# Side-chain recognition between a minibinder and a Pelosinus DUF721 protein

The target is a DUF721 domain-containing protein from Pelosinus. Its site is a surface of β-strands where hydrophobic side chains lie among arginines and glutamines, bordered by a helix, a short loop and the C-terminal tail. A 93-residue minibinder meets this surface with its second and third helices.

Target sequence: MDMLKWEPFTPLVERIEQESPELLAGLYALKEQMLPAEFEKYINSLIRVRKANGMLLLITKKEMYRSIIESRFVPLIRSSFGVDRVQIISQP

Starting binder sequence: SNPAADFRGLFKLAIKELGEKKFKSPEEVLKFFEEKRAIIIEYMIELLARGVPLSEEALSAFGKYTRVFNMMAEKFKETGSVKEVLEEFAGKA

The two are predicted to dock like this:
Amino acid sequence: MDMLKWEPFTPLVERIEQESPELLAGLYALKEQMLPAEFEKYINSLIRVRKANGMLLLITKKEMYRSIIESRFVPLIRSSFGVDRVQIISQP
Amino acid sequence: SNPAADFRGLFKLAIKELGEKKFKSPEEVLKFFEEKRAIIIEYMIELLARGVPLSEEALSAFGKYTRVFNMMAEKFKETGSVKEVLEEFAGKA
């Protein structure tokens, strides 16, 4: 479901529920531990989330968001999803 | 095969195509960069879906080559020149 490039209208939880339901517990754990405004801005805006082999791939829409997630939220994301590595890329 | 080498190969192929292709508009150049980045990302997603082990080298290559296409797009927006993009980025394989 794309509006040209992205589907900013579909909440991340709804997309994950459809595509990667095994990630829901981690997403809710993260949501409980972040300020609501920061969760909305940096996590709910993620384009793609994928997990395999102890690694979580996050694709974000802006390089500024990638930098902030990398510097501020990686340890929390790692613990919330039970992964060893978080790889973040931007796809402006 | 070796995912790190595969990411590098995908980049090398894109650079070759960038140097050979005749572009009809600036928008076509930017779309080319978006499409090549998407190929790298979709390959990574396929590897993840198949459970392929990913070394730190592979993760580093993935991050590097996705960033390079972002940087190439920015350079092109600044200069309007495929030649200048090639001059700056072709050696980053």
């Amino acid at each position: 479901m794309d509006m040209l490039k992205w589907e900013p209208f579909t909440p991340l939880v709804e997309r994950i529920e459809q595509e990667s339901p095994e990630l829901l517990a981690g997403l809710y754990a993260l949501k409980e531990q972040m300020l609501p405004a920061e969760f909305e801005k940096y996590i709910n805006s993620l384009i793609r989330v994928r997990k395999a082999n102890g690694m979580l791939l996050l694709i974000t829409k802006k390089e500024m968001y990638r930098s902030i997630i990398e510097s501020r939220f990686v340890p929390l994301i790692r613990s919330s999803f039970g992964v060893d590595r978080v790889q973040i890329i931007s796809q402006p | 095969s070796n995912p790190a080498a595969d990411f590098r190969g995908l980049f090398k192929l894109a650079i070759k195509e960038l140097g050979e292709k005749k572009f009809k508009s600036p928008e076509e150049v930017l779309k080319f960069f978006e499409e090549k980045r998407a190929i790298i990302i979709e390959y990574m997603i396929e590897l993840l879906a198949r459970g392929v082990p990913l070394s730190e080298e592979a993760l580093s290559a993935f991050g590097k080559y996705t960033r390079v296409f972002n940087m190439m797009a920015e350079k092109f927006k600044e200069t309007g020149s495929v030649k200048e993009v090639l001059e700056e980025f072709a050696g980053k394989a």

All structures here, and all judgments of whether binding rises, falls or holds, are computed rather than measured. Each round alters the parent sequence, meaning the best design so far, and is compared with it.

## The target's tail and adjoining strands

Round 1 makes the substitution Ala73Met in binder helix 3, where alanine has no lasting contact with the target. For Ala73Met, predicted binding is much higher. The methionine only grazes target Pro92. Its longer side chain may shield some of the proline ring, though so light a contact hardly explains so large a gain. Met73 joins the parent sequence.

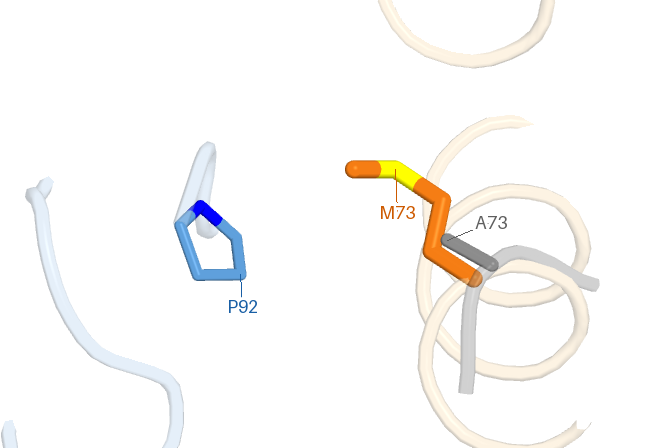
Ala73Met beside target Pro92, with the old side chain in gray, the new one in orange and the target in blue. Throughout, dashed lines are the polar contacts of just the one model drawn; some don't hold up in repeat predictions, and the text doesn't count them.

Round 2 tries Arg37Trp in helix 2, where the arginine lies against target Gln91 and hydrogen bonds to the Pro92 backbone. After Arg37Trp, the computed affinity is much lower. Tryptophan reaches target Ile59, Gln91 and Pro92, and binder Met73 settles onto Pro92. However, binder Ile41 loses target Ile89 and Gln91, and binder Ile45 loses target Arg48, suggesting that the bulky ring props helix 2 away from the strands.

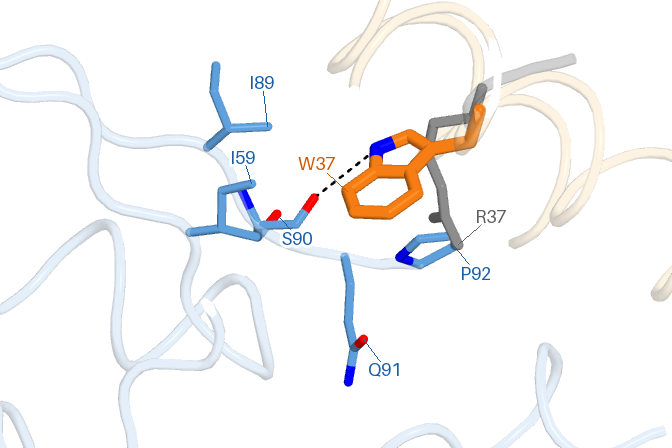
Arg37Trp with target Ile59 and residues Ile89 to Pro92.

Round 3 combines Phe62Tyr and Arg67Glu in helix 3. The phenylalanine rests on target Leu57, Gln87 and Ile89, while the arginine sits near the like charge of target Arg66. This variant should bind far less tightly than the parent sequence. It cannot be placed reliably on the target, so its contacts are unknown. Burying a tyrosine hydroxyl could be costly, but either substitution may be responsible.

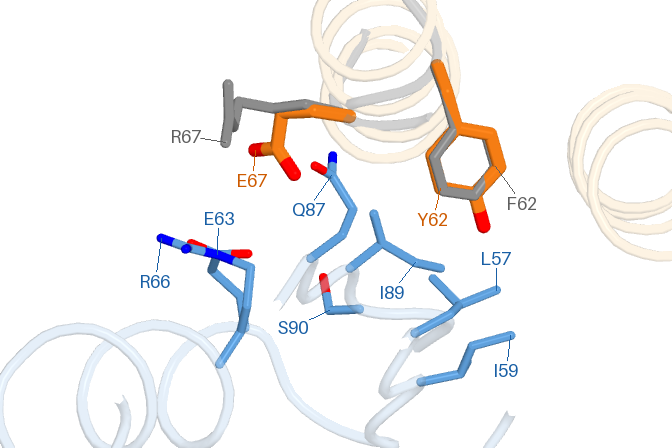
Phe62Tyr and Arg67Glu laid onto the earlier design's pose, near target Leu57, Glu63, Arg66, Gln87 and Ile89.

Round 4 tests Arg37Leu, again replacing the arginine that touches target Gln91 and Pro92. The modelled complex is likely no different in strength from that of the parent sequence, which is retained. Leucine stays against Gln91 without the bond to Pro92, and the backbone bond from binder Gly51 to target Asn53 also disappears. Neither bond seems essential.

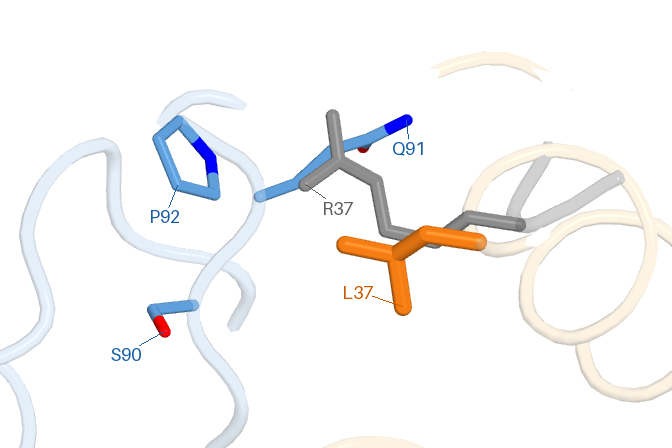
Arg37Leu beside target Ser90, Gln91 and Pro92.

## Hydrogen bonds and charges around the site

Round 5 pairs Leu59Tyr with Asn70His in helix 3. The leucine leans on target Arg85 and makes a backbone hydrogen bond to Gln87, while the asparagine bonds twice to target Ser90 and touches Pro92. In the prediction, this variant looks like a much worse binder than the parent sequence. Tyrosine keeps leucine's contacts and adds target Met55, but histidine abandons Ser90 for target Glu63. Binder Arg37 also moves from Gln91 and Pro92 to the Ser90 backbone. Losing asparagine's bonds is a plausible cause, although neither substitution is tested alone.

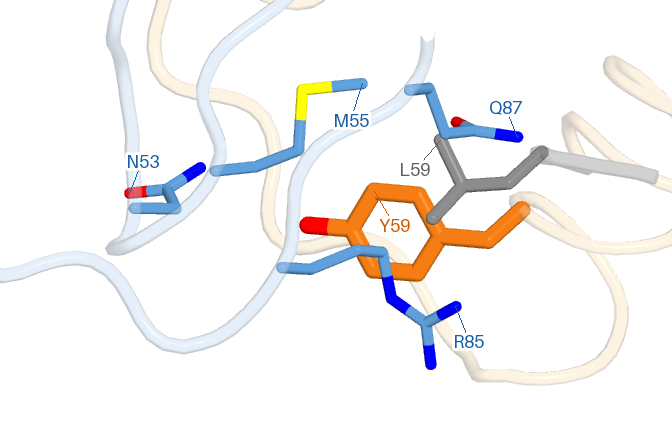
Leu59Tyr among target Asn53, Met55, Arg85 and Gln87.

Round 6 makes Glu42Tyr in helix 2 and Glu56Ser in helix 3, where the glutamates form salt bridges with target Arg48 and Arg85, respectively. Once both are in place, the binder is expected to bind much more loosely. Tyrosine finds no stable partner, and serine only brushes Arg85. These basic patches probably favor acidic partners, though the share of each bridge is unresolved.

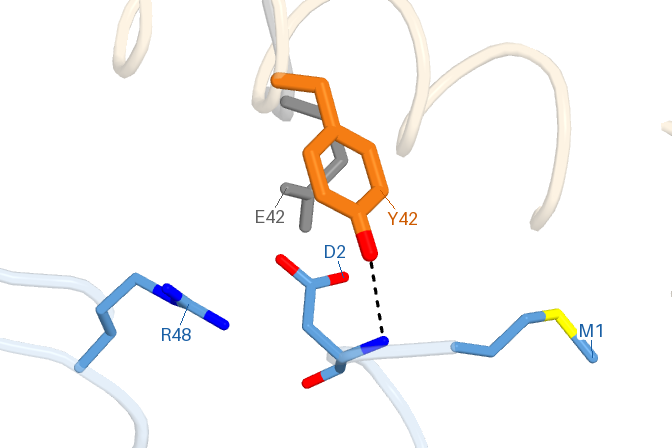
Glu42Tyr with target Met1, Asp2 and Arg48.

Round 7 combines Glu34Lys with Arg37Leu in helix 2. The glutamate has no regular target partner, and the arginine touches target Gln91 and Pro92. For this pair, predicted binding is higher. Leucine behaves as in round 4, again with loss of the Gly51 bond, while lysine lightly meets Pro92. Since Arg37Leu alone is neutral, the gain appears to need Lys34, at least alongside leucine. Its positive charge may suit the carboxylate ending the modelled target chain. Both substitutions enter the parent sequence.

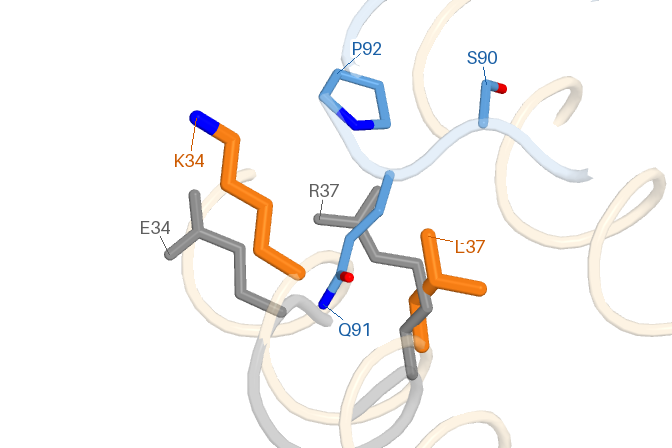
Glu34Lys and Arg37Leu near target Ser90, Gln91 and Pro92.

Round 8 makes Glu46Gln at a helix 2 position with no sustained target contact. After Glu46Gln, the computed affinity is about the same. Glutamine is equally unengaged, so this charge seems to matter little, and the parent sequence keeps Glu46.

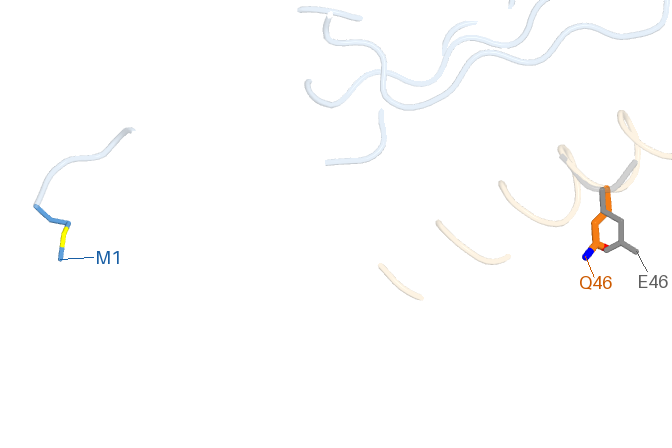
Glu46Gln with target Met1.

Round 9 tries Leu59Asp, replacing the leucine that lies along target Arg85 and bonds through its backbone to Gln87. The variant should bind less tightly than the parent sequence, by the prediction. Aspartate keeps the backbone bond and forms a salt bridge with Arg85, but binder Glu56 loses its own bridge to that arginine. The likely result is one ion pair traded for another, at the cost of leucine's nonpolar contact.

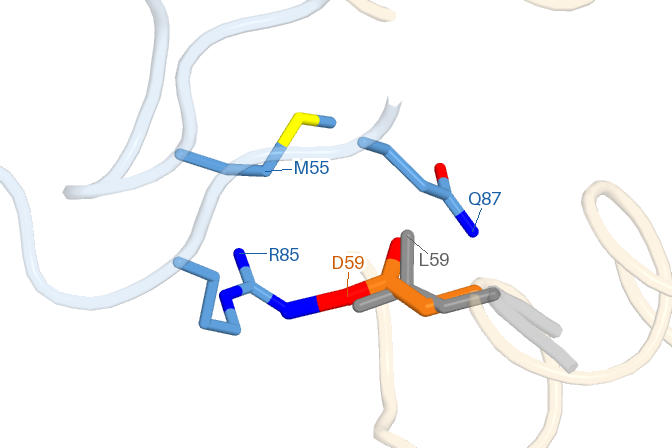
Leu59Asp beside target Met55, Arg85 and Gln87.

## Around target Ser90 and Gln91

Round 10 makes Leu37Tyr, where the leucine rests against target Gln91. The modelled complex bearing Leu37Tyr is likely looser than with the parent sequence. Tyrosine contacts target Ser90 and Gln91 and hydrogen bonds to the Ser90 backbone, while binder Asn70 loses touch with target Pro92. As with tryptophan, a large ring here seems to make its contacts at a neighbor's expense.

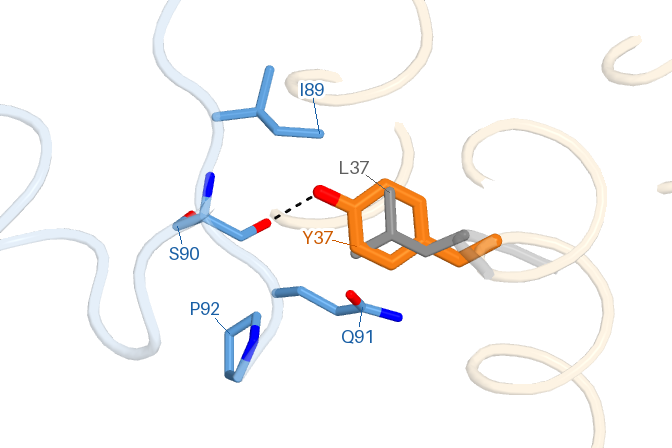
Leu37Tyr alongside target residues Ile89 to Pro92.

Round 11 tests Ala38Lys in helix 2, where alanine just reaches target Gln91. The variant looks like neither a better nor a worse binder in the prediction, and it is not carried forward. Lysine also only skims Gln91. A salt bridge appears between binder Arg67 and target Glu63, with no evident benefit.

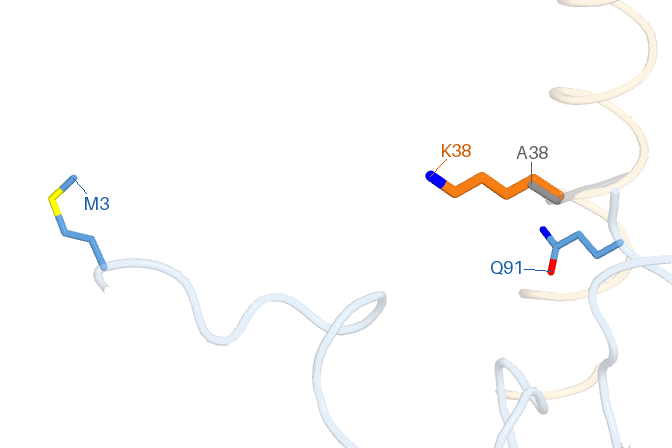
Ala38Lys with target Met3 and Gln91.

Round 12 joins Gly63Lys and Asn70Gln in helix 3. The glycine is in marginal contact with target Gln87, while the asparagine bonds to target Ser90 and touches Pro92. Once both substitutions are made, the binder is expected to bind much more loosely. Lysine grazes target Glu70 and Gln87. Glutamine keeps both hydrogen bonds but rests on Ser90 instead of Pro92, and binder Ile41 gains target Ile59. These contacts do not readily explain the large loss. The longer amide may fit with strain, or lysine may crowd the space that glycine leaves open.

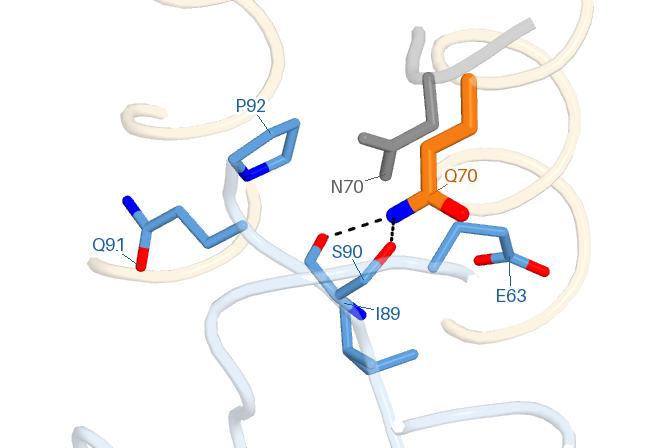
Asn70Gln with target Glu63 and residues Ile89 to Pro92.

## The strand surface around target Leu57 and its margins

Round 13 makes Leu48Ala in helix 2, where leucine covers target Ala52, Met55 and Leu57. For Leu48Ala, predicted binding is lower. Alanine retains only a faint contact with Ala52, probably leaving this hydrophobic patch poorly covered.

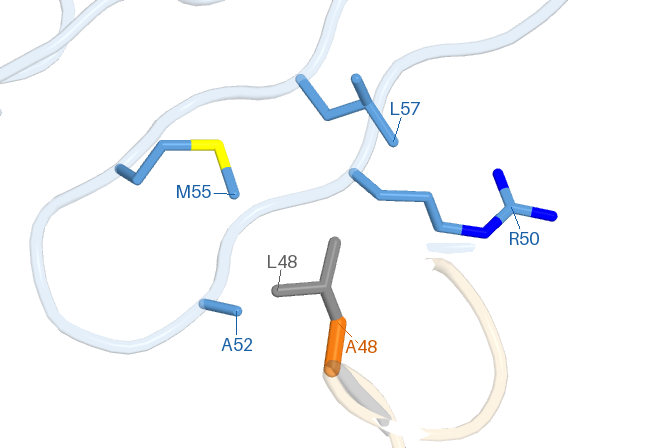
Leu48Ala facing target Arg50, Ala52, Met55 and Leu57.

Round 14 tries Leu48Met, replacing the same leucine over target Ala52, Met55 and Leu57. After Leu48Met, the computed affinity is higher. Methionine keeps all three contacts and extends to target Arg50 and Lys51. Its flexible, unbranched chain plausibly follows the strand more closely and buries more surface. Met48 joins the parent sequence.

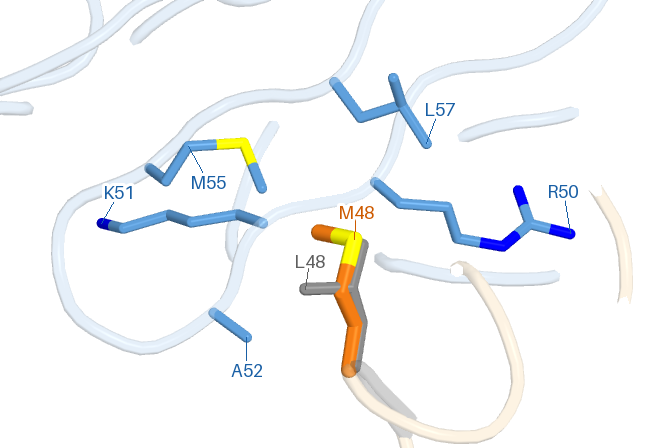
Leu48Met facing target Arg50, Lys51, Ala52, Met55 and Leu57.

Round 15 makes Arg50Lys in binder helix 2, at an arginine that does not consistently reach the target. The variant should bind about as well as the parent sequence, which stays unchanged. Lysine preserves the charge and likewise finds no partner, which fits the neutral prediction.

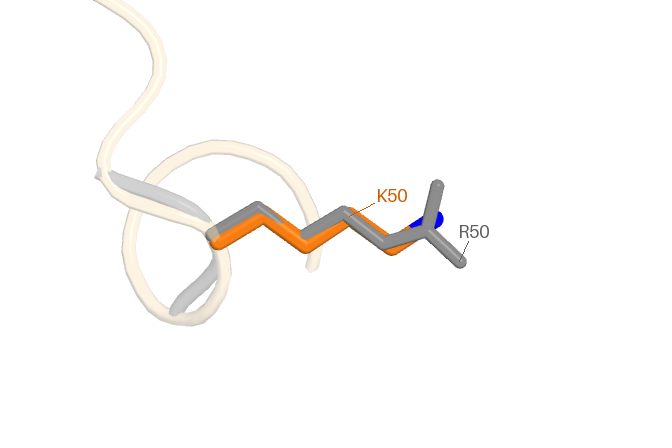
Arg50Lys on the binder, with no target residue near enough to draw.

Round 16 tests Phe62His, replacing the ring that sits on target Leu57, Gln87 and Ile89. The modelled complex is likely no tighter or looser than with the parent sequence, so Phe62 stays. Histidine gives up Leu57, keeps Ile89 and hydrogen bonds to Gln87, while binder Leu59 gains target Met55. These additions may offset the smaller nonpolar surface.

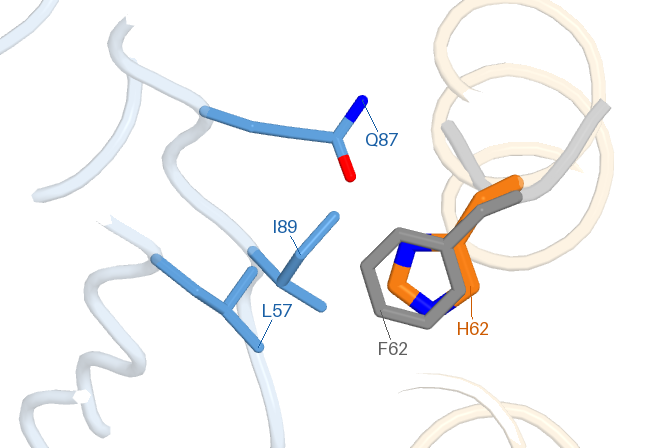
Phe62His among target Leu57, Gln87 and Ile89.

Round 17 makes Met48Ile, where methionine spans target Arg50, Lys51, Ala52, Met55 and Leu57. In the prediction, the variant looks like neither a better nor a worse binder, and Met48 is retained. Isoleucine holds Arg50, Ala52 and Leu57, while binder Leu59 picks up Met55. Branching is evidently tolerated, perhaps because the patch stays covered and Arg50 remains within reach.

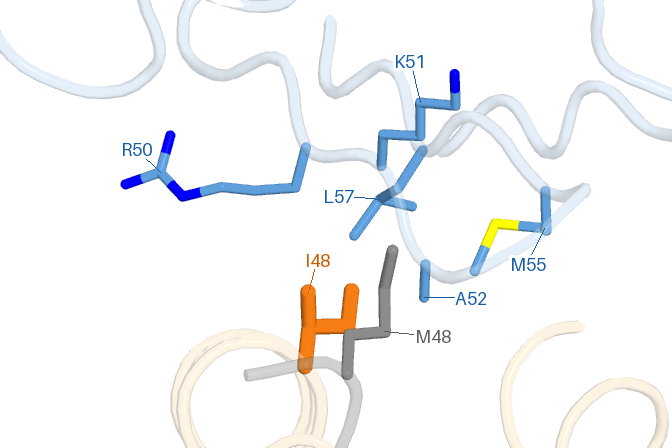
Met48Ile facing target Arg50, Lys51, Ala52, Met55 and Leu57.

Round 18 tries Glu42Asp at the acid that pairs with target Arg48. Once Glu42Asp is made, the binder is expected to bind as before, and the parent sequence keeps Glu42. Aspartate preserves the salt bridge, suggesting that charge matters more here than length.

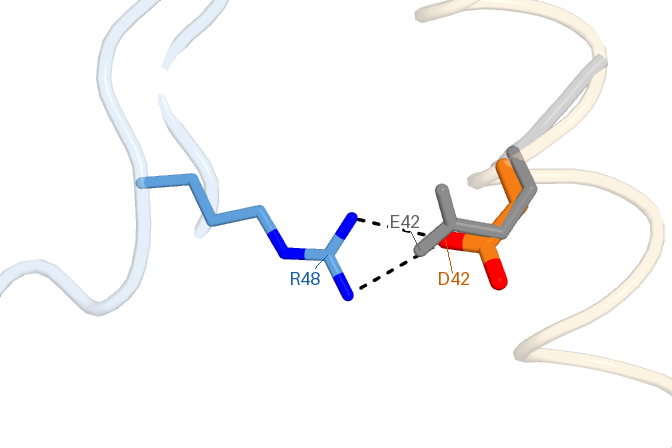
Glu42Asp beside target Arg48.

## The interface as a whole

The best design is the round 14 variant, carrying Glu34Lys, Arg37Leu, Leu48Met and Ala73Met. It is predicted to bind far better than the starting binder, and its interface is modelled with confidence.

Its sequence is: SNPAADFRGLFKLAIKELGEKKFKSPEEVLKFFKEKLAIIIEYMIELMARGVPLSEEALSAFGKYTRVFNMMMEKFKETGSVKEVLEEFAGKA

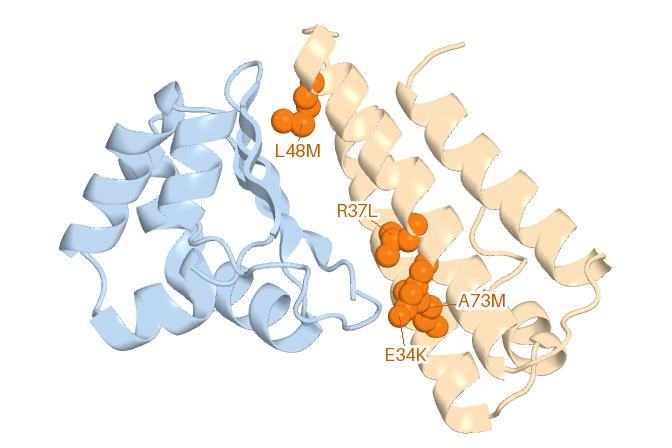
The whole final complex, with the target in pale blue, the binder in pale orange and the side chains that differ from the start as orange spheres.

The predictions favor a binder that covers the target's strands with nonpolar side chains. Binder position 48 does best with methionine or isoleucine, less well with leucine and worse with alanine. Binder Ile41, Phe62 and Thr66 gather around target Ile89, with histidine an acceptable alternative at 62, while binder Ile45 and Leu59 lie along target arginines. Acids at binder positions 42 and 56 complement target Arg48 and Arg85, and either glutamate or aspartate serves at 42.

At the target's tail, the predictions favor methionine at binder position 73, lysine at 34 together with leucine at 37, and keeping Asn70, although its replacements are tested only in pairs. Binder positions 38, 46 and 50 appear indifferent to the substitutions tried.

The predictions argue against large aromatic rings at 37, aspartate at 59, removing both bridging acids, and the pairs Phe62Tyr with Arg67Glu, Leu59Tyr with Asn70His, and Gly63Lys with Asn70Gln. On this surface, any new contact has to be weighed against the neighboring contacts it displaces.